# Mutating a minibinder against bacterial phosphoglycerate mutase

Target, 2,3-diphosphoglycerate-dependent phosphoglycerate mutase: MGKKLSLYFVRHGQTYLNKNLRMQGWADTPLTPEGIEIVKESGRGLAETEFVAAYSSDLHRTIATAGHLLKENKHAFGLTLEPLSEFRETFFGSYEGEKGDVAWNEIAHHMGYANQEELFQKADVRETMNGTKAADPTGDAEDFMTFWTRVEQGFLHVINRHRETGGNVLIVAHGNTIRNIVHELEPSMDEAVILDNASVTVLAYENGLFKLERLNDTSHFKKA

Starting binder, 64 residues: MSEDAKIALEAIRKRKGLPKAAREQLRRIYIDYLKGLYRKGEISREELEEFLRRAEEIDEEFSR

In silico complex, binder last:
């Protein structure tokens, strides 16, 4: 049997910017108390999963989420979390912290769409990122190539480190980051999927091939 | 050659050591993106063809 590497992507818990429906890329707020409890439920459901390594982005919401997950895990003693800036969410530039409805309708109008509904129906994720950068008055937002090339560097870092030995690797990251990794490697995936906070998405690497095995899974959540 | 194409080629070069199937799967991401730019008229056919040729050359170098 070839050695199977299973990447367990977990979206961070609910934050105050999530709760208030505001744009959250590099902007960062604490997990809500409700968000912490849901992360613990996810962690209890993963308690028996043996991880050989643990990664996150370097944003506090993913580091805090990883801490809660590993605290619930029966096999995590001795694991050190490695934060990677490569796994950050996309940067929304001047839109960071704005109300989502306001920001997305401004971006849609700049791209020539009537509203955010039309934008999300007609533009793919790559076009949406490029359009966000073009609409951003400061130009600081990430376009697709900037976003993807850094995310790929983090992804390759993990793959190269673990592909020979296999096992389960925990990666706590962000909704767009996880969704884009999966969609770019599994194009049949529905781009419109919105990952639930603390959900598990599993991407397997075996025999040189990536395969999506679980998507936006919350079936493992376990109450105290 | 466009800046996006140059960035893509640099990223493709960083895949040394991966099996061929994994390199091809990851290369497809950039190829599909640049084909999209061509369809929108953002890069020329000549630019796309040069990118495709250079991406193939990089993969051949990994086979040596």
């Amino acid at each position: 049997m070839g050695k199977k590497l299973s990447l367990y992507f977990v979206r961070h818990g609910q934050t105050y910017l999530n709760k208030n429906l505001r744009m959250q890329g590099w902007a960062d707020t604490p997990l809500t108390p409700e968000g912490i409890e849901i992360v613990k439920e996810s962690g209890r459901g993963l308690a028996e999963t043996e991880f050989v390594a643990a990664y996150s982005s370097d944003l506090h919401r993913t580091i805090a989420t990883a801490g809660h997950l590993l605290k619930e895990n029966k096999h995590a003693f001795g694991l050190t979390l490695e934060p990677l800036s490569e796994f950050r969410e996309t940067f929304f530039g001047s839109y960071e912290g704005e109300k989502g409805d306001v920001a997305w309708n401004e971006i849609a109008h700049h791209m020539g769409y009537a509203n955010q509904e039309e934008l999300f129906q007609k533009a793919d994720v790559r076009e949406t990122m490029n359009g966000t950068k073009a609409a951003d008055p400061t130009g600081d937002a990430e376009d697709f190539m900037t976003f993807w090339t850094r995310v790929e560097q983090g992804f390759l870092h993990v793959i190269n480190r673990h592909r020979e030995t296999g096992g389960n690797v925990l990666i706590v990251a962000h909704g767009n980051t996880i969704r884009n990794i999966v969609h770019e490697l599994e194009p049949s995936m529905d781009e419109a999927v919105i990952l639930d906070n603390a959900s598990v998405t599993v991407l397997a690497y075996e025999n040189g091939l990536f395969k999506l095995e679980r998507l936006n899974d919350t079936s493992h959540f376990k109450k105290a | 050659m466009s800046e996006d194409a140059k960035i893509a080629l640099e990223a493709i070069r960083k895949r040394k050591g991966l099996p061929k199937a994994a390199r091809e799967q990851l290369r497809r991401i950039y190829i599909d993106y640049l084909k999209g730019l061509y369809r929108k008229g953002e890069i020329s056919r000549e630019e796309l063809e040069e990118f495709l040729r250079r991406a193939e050359e990089i993969d051949e170098e990994f086979s040596r």

The site is a mostly helical surface of the target, including Arg126 to Asn130 and Phe144 to Arg163, bordered by Glu184, Leu185 and a strand and loop around Gly208. The binder meets it with helix 1, helix 2 and the loop between them. Nothing here has been tested at the bench, and all structures and binding effects are computed. Each design is built from and compared with the working design, the best so far.

## Design 1: Gln25 to Val

Valine at this helix 2 position is predicted to bind more weakly. Gln25 lies against the target's Leu185 and Phe210 and hydrogen-bonds to the backbone of both. Valine, short and nonpolar, keeps only the Phe210 packing, so lost reach and polarity are the likely cost.

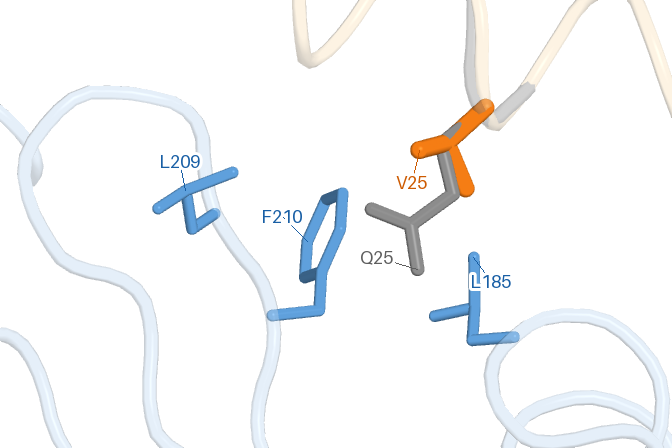
Gln25 to Val near target Leu185, Leu209 and Phe210, with the old side chain gray, the new one orange and target residues blue. The close-ups each come from a single predicted structure, whose polar contacts are dashed; the discussion ignores those that don't recur across predictions.

## Design 2: Ala22 to Lys

This design comes out far behind in the prediction, with no reliable binding pose. Ala22, in helix 2, makes a backbone-to-backbone hydrogen bond with the target's Gly208. So close an approach probably leaves no room for lysine.

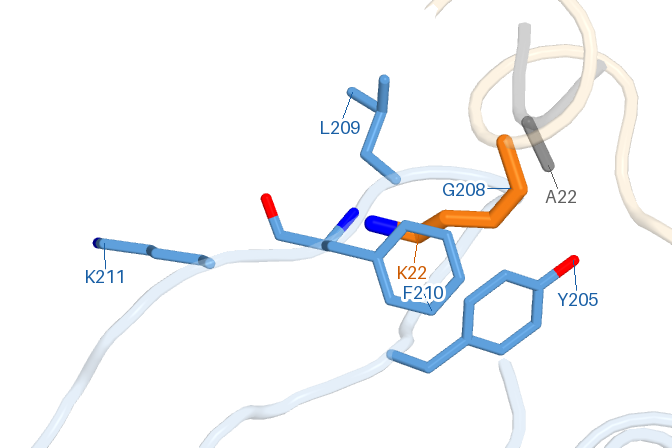
Ala22 to Lys, laid onto the earlier pose, near target Tyr205, Gly208 and Phe210.

## Design 3: Gln25 to Ala

The alanine variant is expected to be a much weaker binder and cannot be placed with confidence. A methyl group offers neither glutamine's hydrogen bonds to the target's Leu185 and Phe210 nor valine's bulk, which may explain the steeper fall.

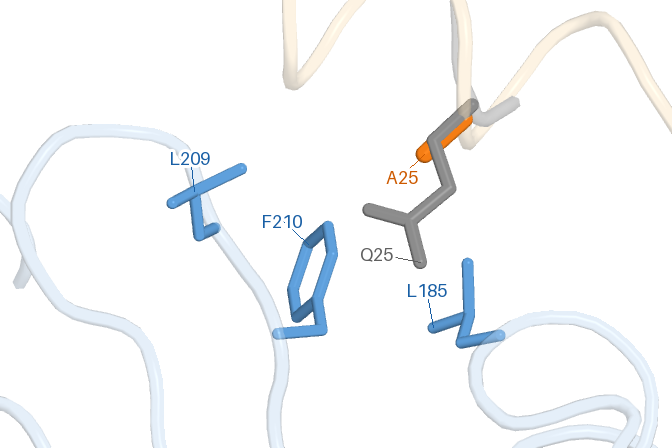
Gln25 to Ala beside target Leu185, Leu209 and Phe210.

## Design 4: Asp4 to Asn and Ala22 to Gly

Together these mutations are predicted to bind much more weakly. Asn4, in helix 1, removes a negative charge near the target's Asp143 but only grazes target Met145, which Asp4 rests against. Gly22 keeps the backbone bond to target Gly208, though glycine tends to destabilize helices. Either change could be responsible.

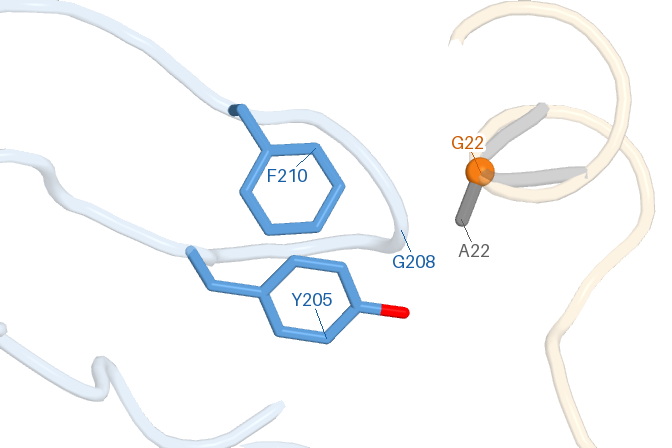
Ala22 to Gly with target Tyr205, Gly208 and Phe210.

## Design 5: Ile7 to Lys

Lysine in this helix 1 position is expected to make a stronger binder. Like isoleucine, it lies against the target's Met145, and it adds a hydrogen bond to target Thr146. A long hydrocarbon stem with a polar tip seems to suit these neighbors. Lys7 enters the working design.

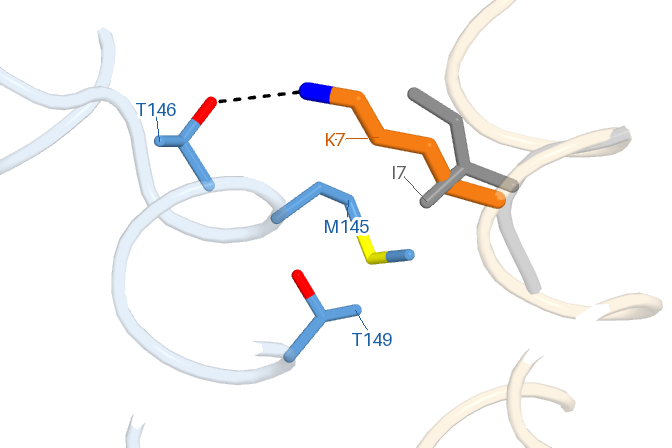
Ile7 to Lys beside target Met145, Thr146 and Thr149.

## Design 6: Gln25 to Tyr

The prediction puts this design far behind. Tyrosine retains glutamine's packing with the target's Leu185 and Phe210 and its bond to the Leu185 backbone, adding another to target Glu186. However, binder Leu18 leaves target Arg163, and binder Arg28 loses target Glu184 and Pro187. The ring may be too bulky to fit without disturbing its surroundings.

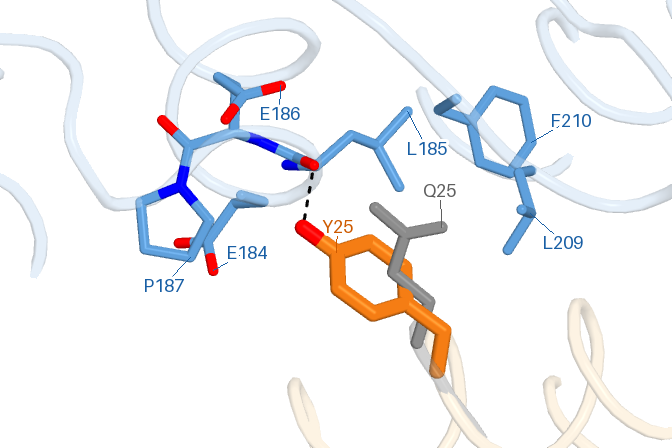
Gln25 to Tyr among target Glu184 to Pro187, Leu209 and Phe210.

## Design 7: Lys7 to Gln and Gln25 to Thr

This pair is expected to be a far weaker binder, and its pose is uncertain. It replaces both the lysine bonded to the target's Thr146 and the glutamine bonded to target Leu185. Threonine may be too short, as valine and alanine seem to be, but the two mutations cannot be separated.

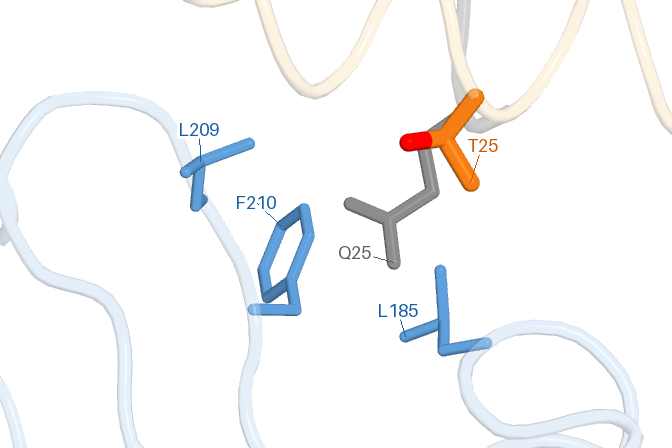
Gln25 to Thr, laid onto the earlier pose, near target Leu185, Leu209 and Phe210.

## Design 8: Pro19 to Ser

Predicted binding stays about level. Serine keeps this loop position against the target's Gly208 and adds a hydrogen bond to its backbone, while binder Ala22 gains target Phe210. Binder Leu18 trades target Arg163 for Leu156, and binder Gln25 and Arg28 lose bonds to target Leu185 and Glu184. Gains and losses may cancel, and the working design keeps proline.

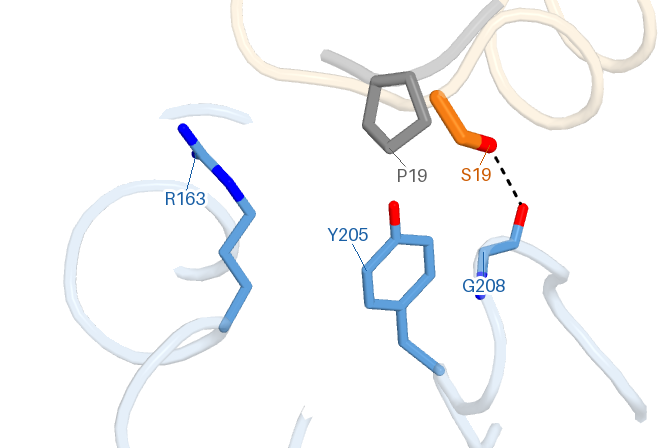
Pro19 to Ser with target Arg163, Tyr205 and Gly208.

## Design 9: Tyr30 to Asn

Asparagine is predicted to bind far more weakly, with no dependable pose. Tyr30, in helix 2, covers the target's Met145, Trp148, Thr149 and Glu152, hydrogen-bonding to Trp148 and Glu152. A small amide presumably cannot fill that broad patch.

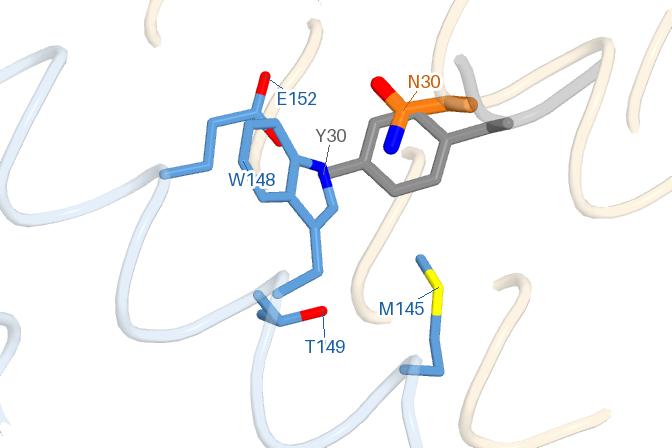
Tyr30 to Asn facing target Met145, Trp148, Thr149 and Glu152.

## Design 10: Leu18 to Met and Lys40 to Gln

The double mutant comes out behind in the prediction. In the loop, Met18 touches the target's Leu156 instead of Arg163. In helix 2, Gln40 reduces a salt bridge with target Glu127 to a neutral hydrogen bond. Binder Arg28 also loses target Glu184 and Pro187. The missing charge pair is a plausible cause, though neither mutation is tried alone.

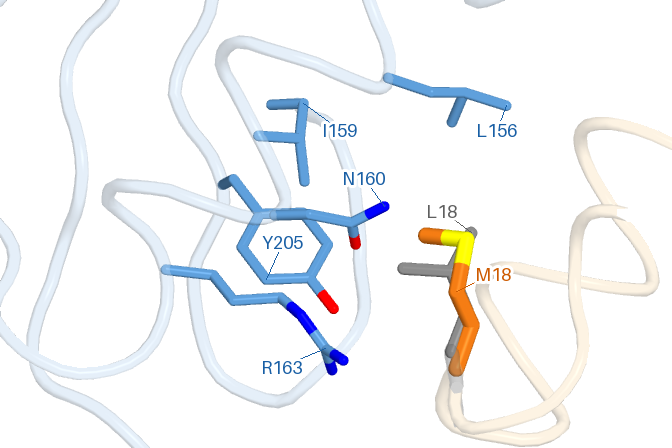
Leu18 to Met near target Leu156, Ile159, Asn160, Arg163 and Tyr205.

## Design 11: Ile29 to Val

Valine is predicted to bind about as tightly as isoleucine. Both nestle against the target's Trp148 and Glu184 from helix 2, so the extra carbon appears dispensable, even though binder Gln25 and Arg28 each lose a contact. The working design retains Ile29.

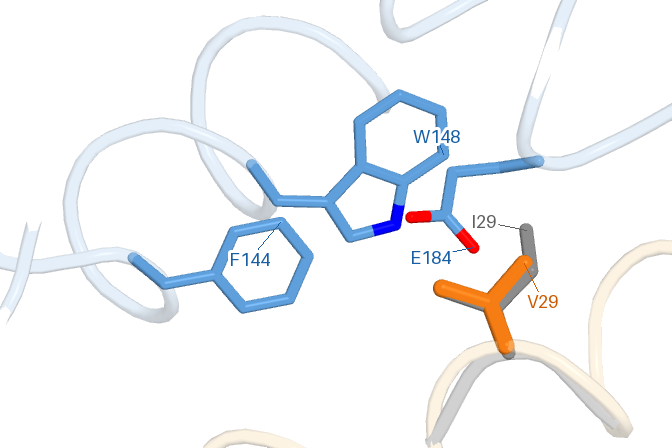
Ile29 to Val beside target Phe144, Trp148 and Glu184.

## Design 12: Leu18 to Thr and Tyr33 to Trp

A much weaker binder is expected here, and no trustworthy pose emerges. Tyr33, in helix 2, sits against the target's Arg126, Phe144 and Met145 and hydrogen-bonds to Asn130. Tryptophan is larger and lacks the hydroxyl, while threonine shortens the loop side chain that meets target Arg163. Either or both could unseat the binder.

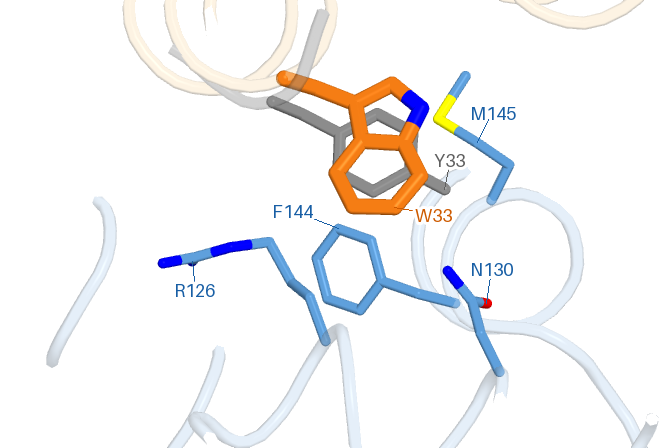
Tyr33 to Trp among target Arg126, Asn130, Phe144 and Met145.

## Design 13: Pro19 to Ser and Glu24 to Asp

This combination is predicted to bind more tightly. Ser19 again bonds to the target's Gly208 backbone, with much the same surrounding shifts as in design 8. Position 24, in helix 2, has no lasting target contact as either residue. Since serine alone is neutral, Asp24 appears to contribute, by itself or through the pairing, but the contacts do not show how. Both mutations join the working design.

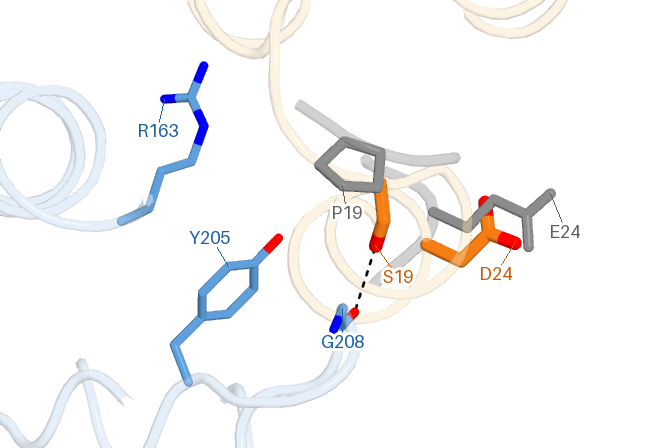
Pro19 to Ser and Glu24 to Asp, with target Arg163, Tyr205 and Gly208.

## Design 14: Leu18 to Ala

Alanine falls far behind in the prediction. Leu18 now only brushes the target's Leu156, Ile159, Asn160, Arg163 and Tyr205, and alanine brushes just Asn160 and Arg163. Nearby, binder Ser19 loses its packing with target Gly208, Ala22 loses target Phe210, and Leu26 shifts from target Leu185 to Glu152. Leucine's bulk may hold the loop in position.

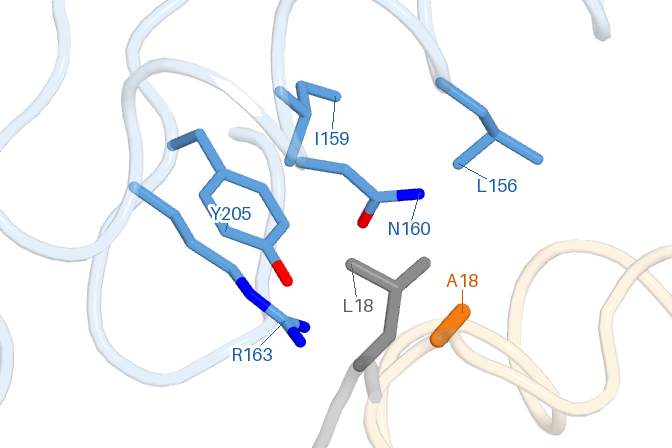
Leu18 to Ala near target Leu156, Ile159, Asn160, Arg163 and Tyr205.

## Design 15: Tyr30 to Phe

The prediction is essentially unchanged. Phenylalanine still covers the target's Met145, Trp148 and Thr149, but gives up both hydrogen bonds and the contact with target Glu152. Taken with design 9, this suggests that the ring matters more than the hydroxyl. Tyr30 stays in the working design.

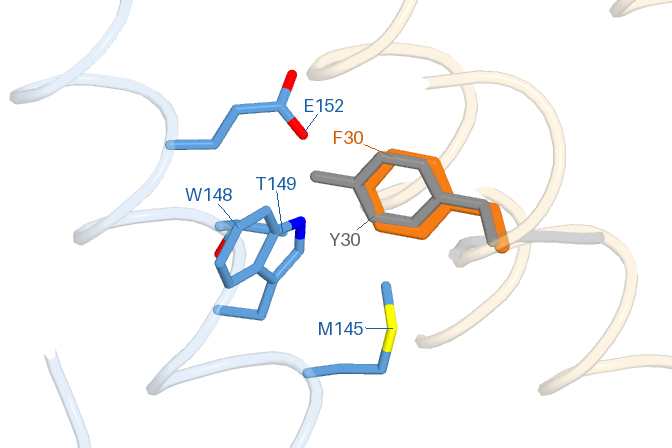
Tyr30 to Phe facing target Met145, Trp148, Thr149 and Glu152.

## Design 16: Arg15 to His

Histidine comes out ahead in the prediction. Arg15, in helix 1, forms a salt bridge with the target's Glu152, whereas histidine hydrogen-bonds to that residue and lies against it. Binder Leu18 also regains target Arg163. A snug fit may be worth more here than a full charge. His15 is carried forward.

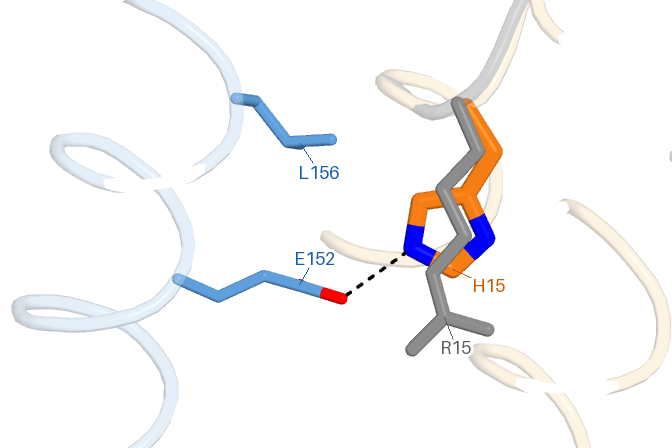
Arg15 to His beside target Glu152 and Leu156.

## The final design

Design 16 is the best overall and is predicted to bind much more tightly than the start, with a confidently modelled interface. It carries Ile7 to Lys, Arg15 to His, Pro19 to Ser and Glu24 to Asp.

Final binder: MSEDAKKALEAIRKHKGLSKAARDQLRRIYIDYLKGLYRKGEISREELEEFLRRAEEIDEEFSR

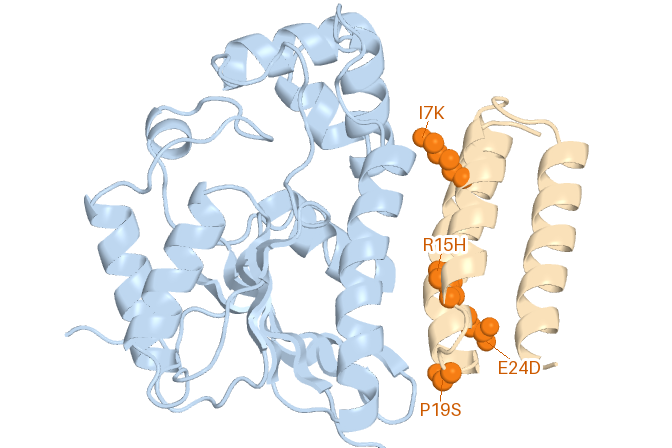
The final complex, with the target pale blue, the binder pale orange and the mutated side chains as orange spheres.

## What this target wants from a binder

Along helix 2, the predictions favor an aromatic ring at binder position 30, Tyr or Phe, over the target's Met145 and Trp148, with Ile or Val at 29. They favor glutamine at 25, reaching the backbone around target Phe210, and a small alanine at 22 beside target Gly208. Tyr33 and the salt bridge from Lys40 to target Glu127 look worth keeping, though each is changed only alongside another mutation.

In helix 1, the predictions prefer side chains that both pack and hydrogen-bond: Lys7 at the target's Met145 and Thr146, and His15 at target Glu152. The binder's loop does best with leucine at 18, and with Ser19 when Asp24 accompanies it.

They disfavor shrinking binder positions 18 or 30, putting a long side chain at 22, and replacing Gln25 with a shorter or bulkier residue. An added hydrogen bond is no guarantee of tighter predicted binding when neighboring contacts are lost with it.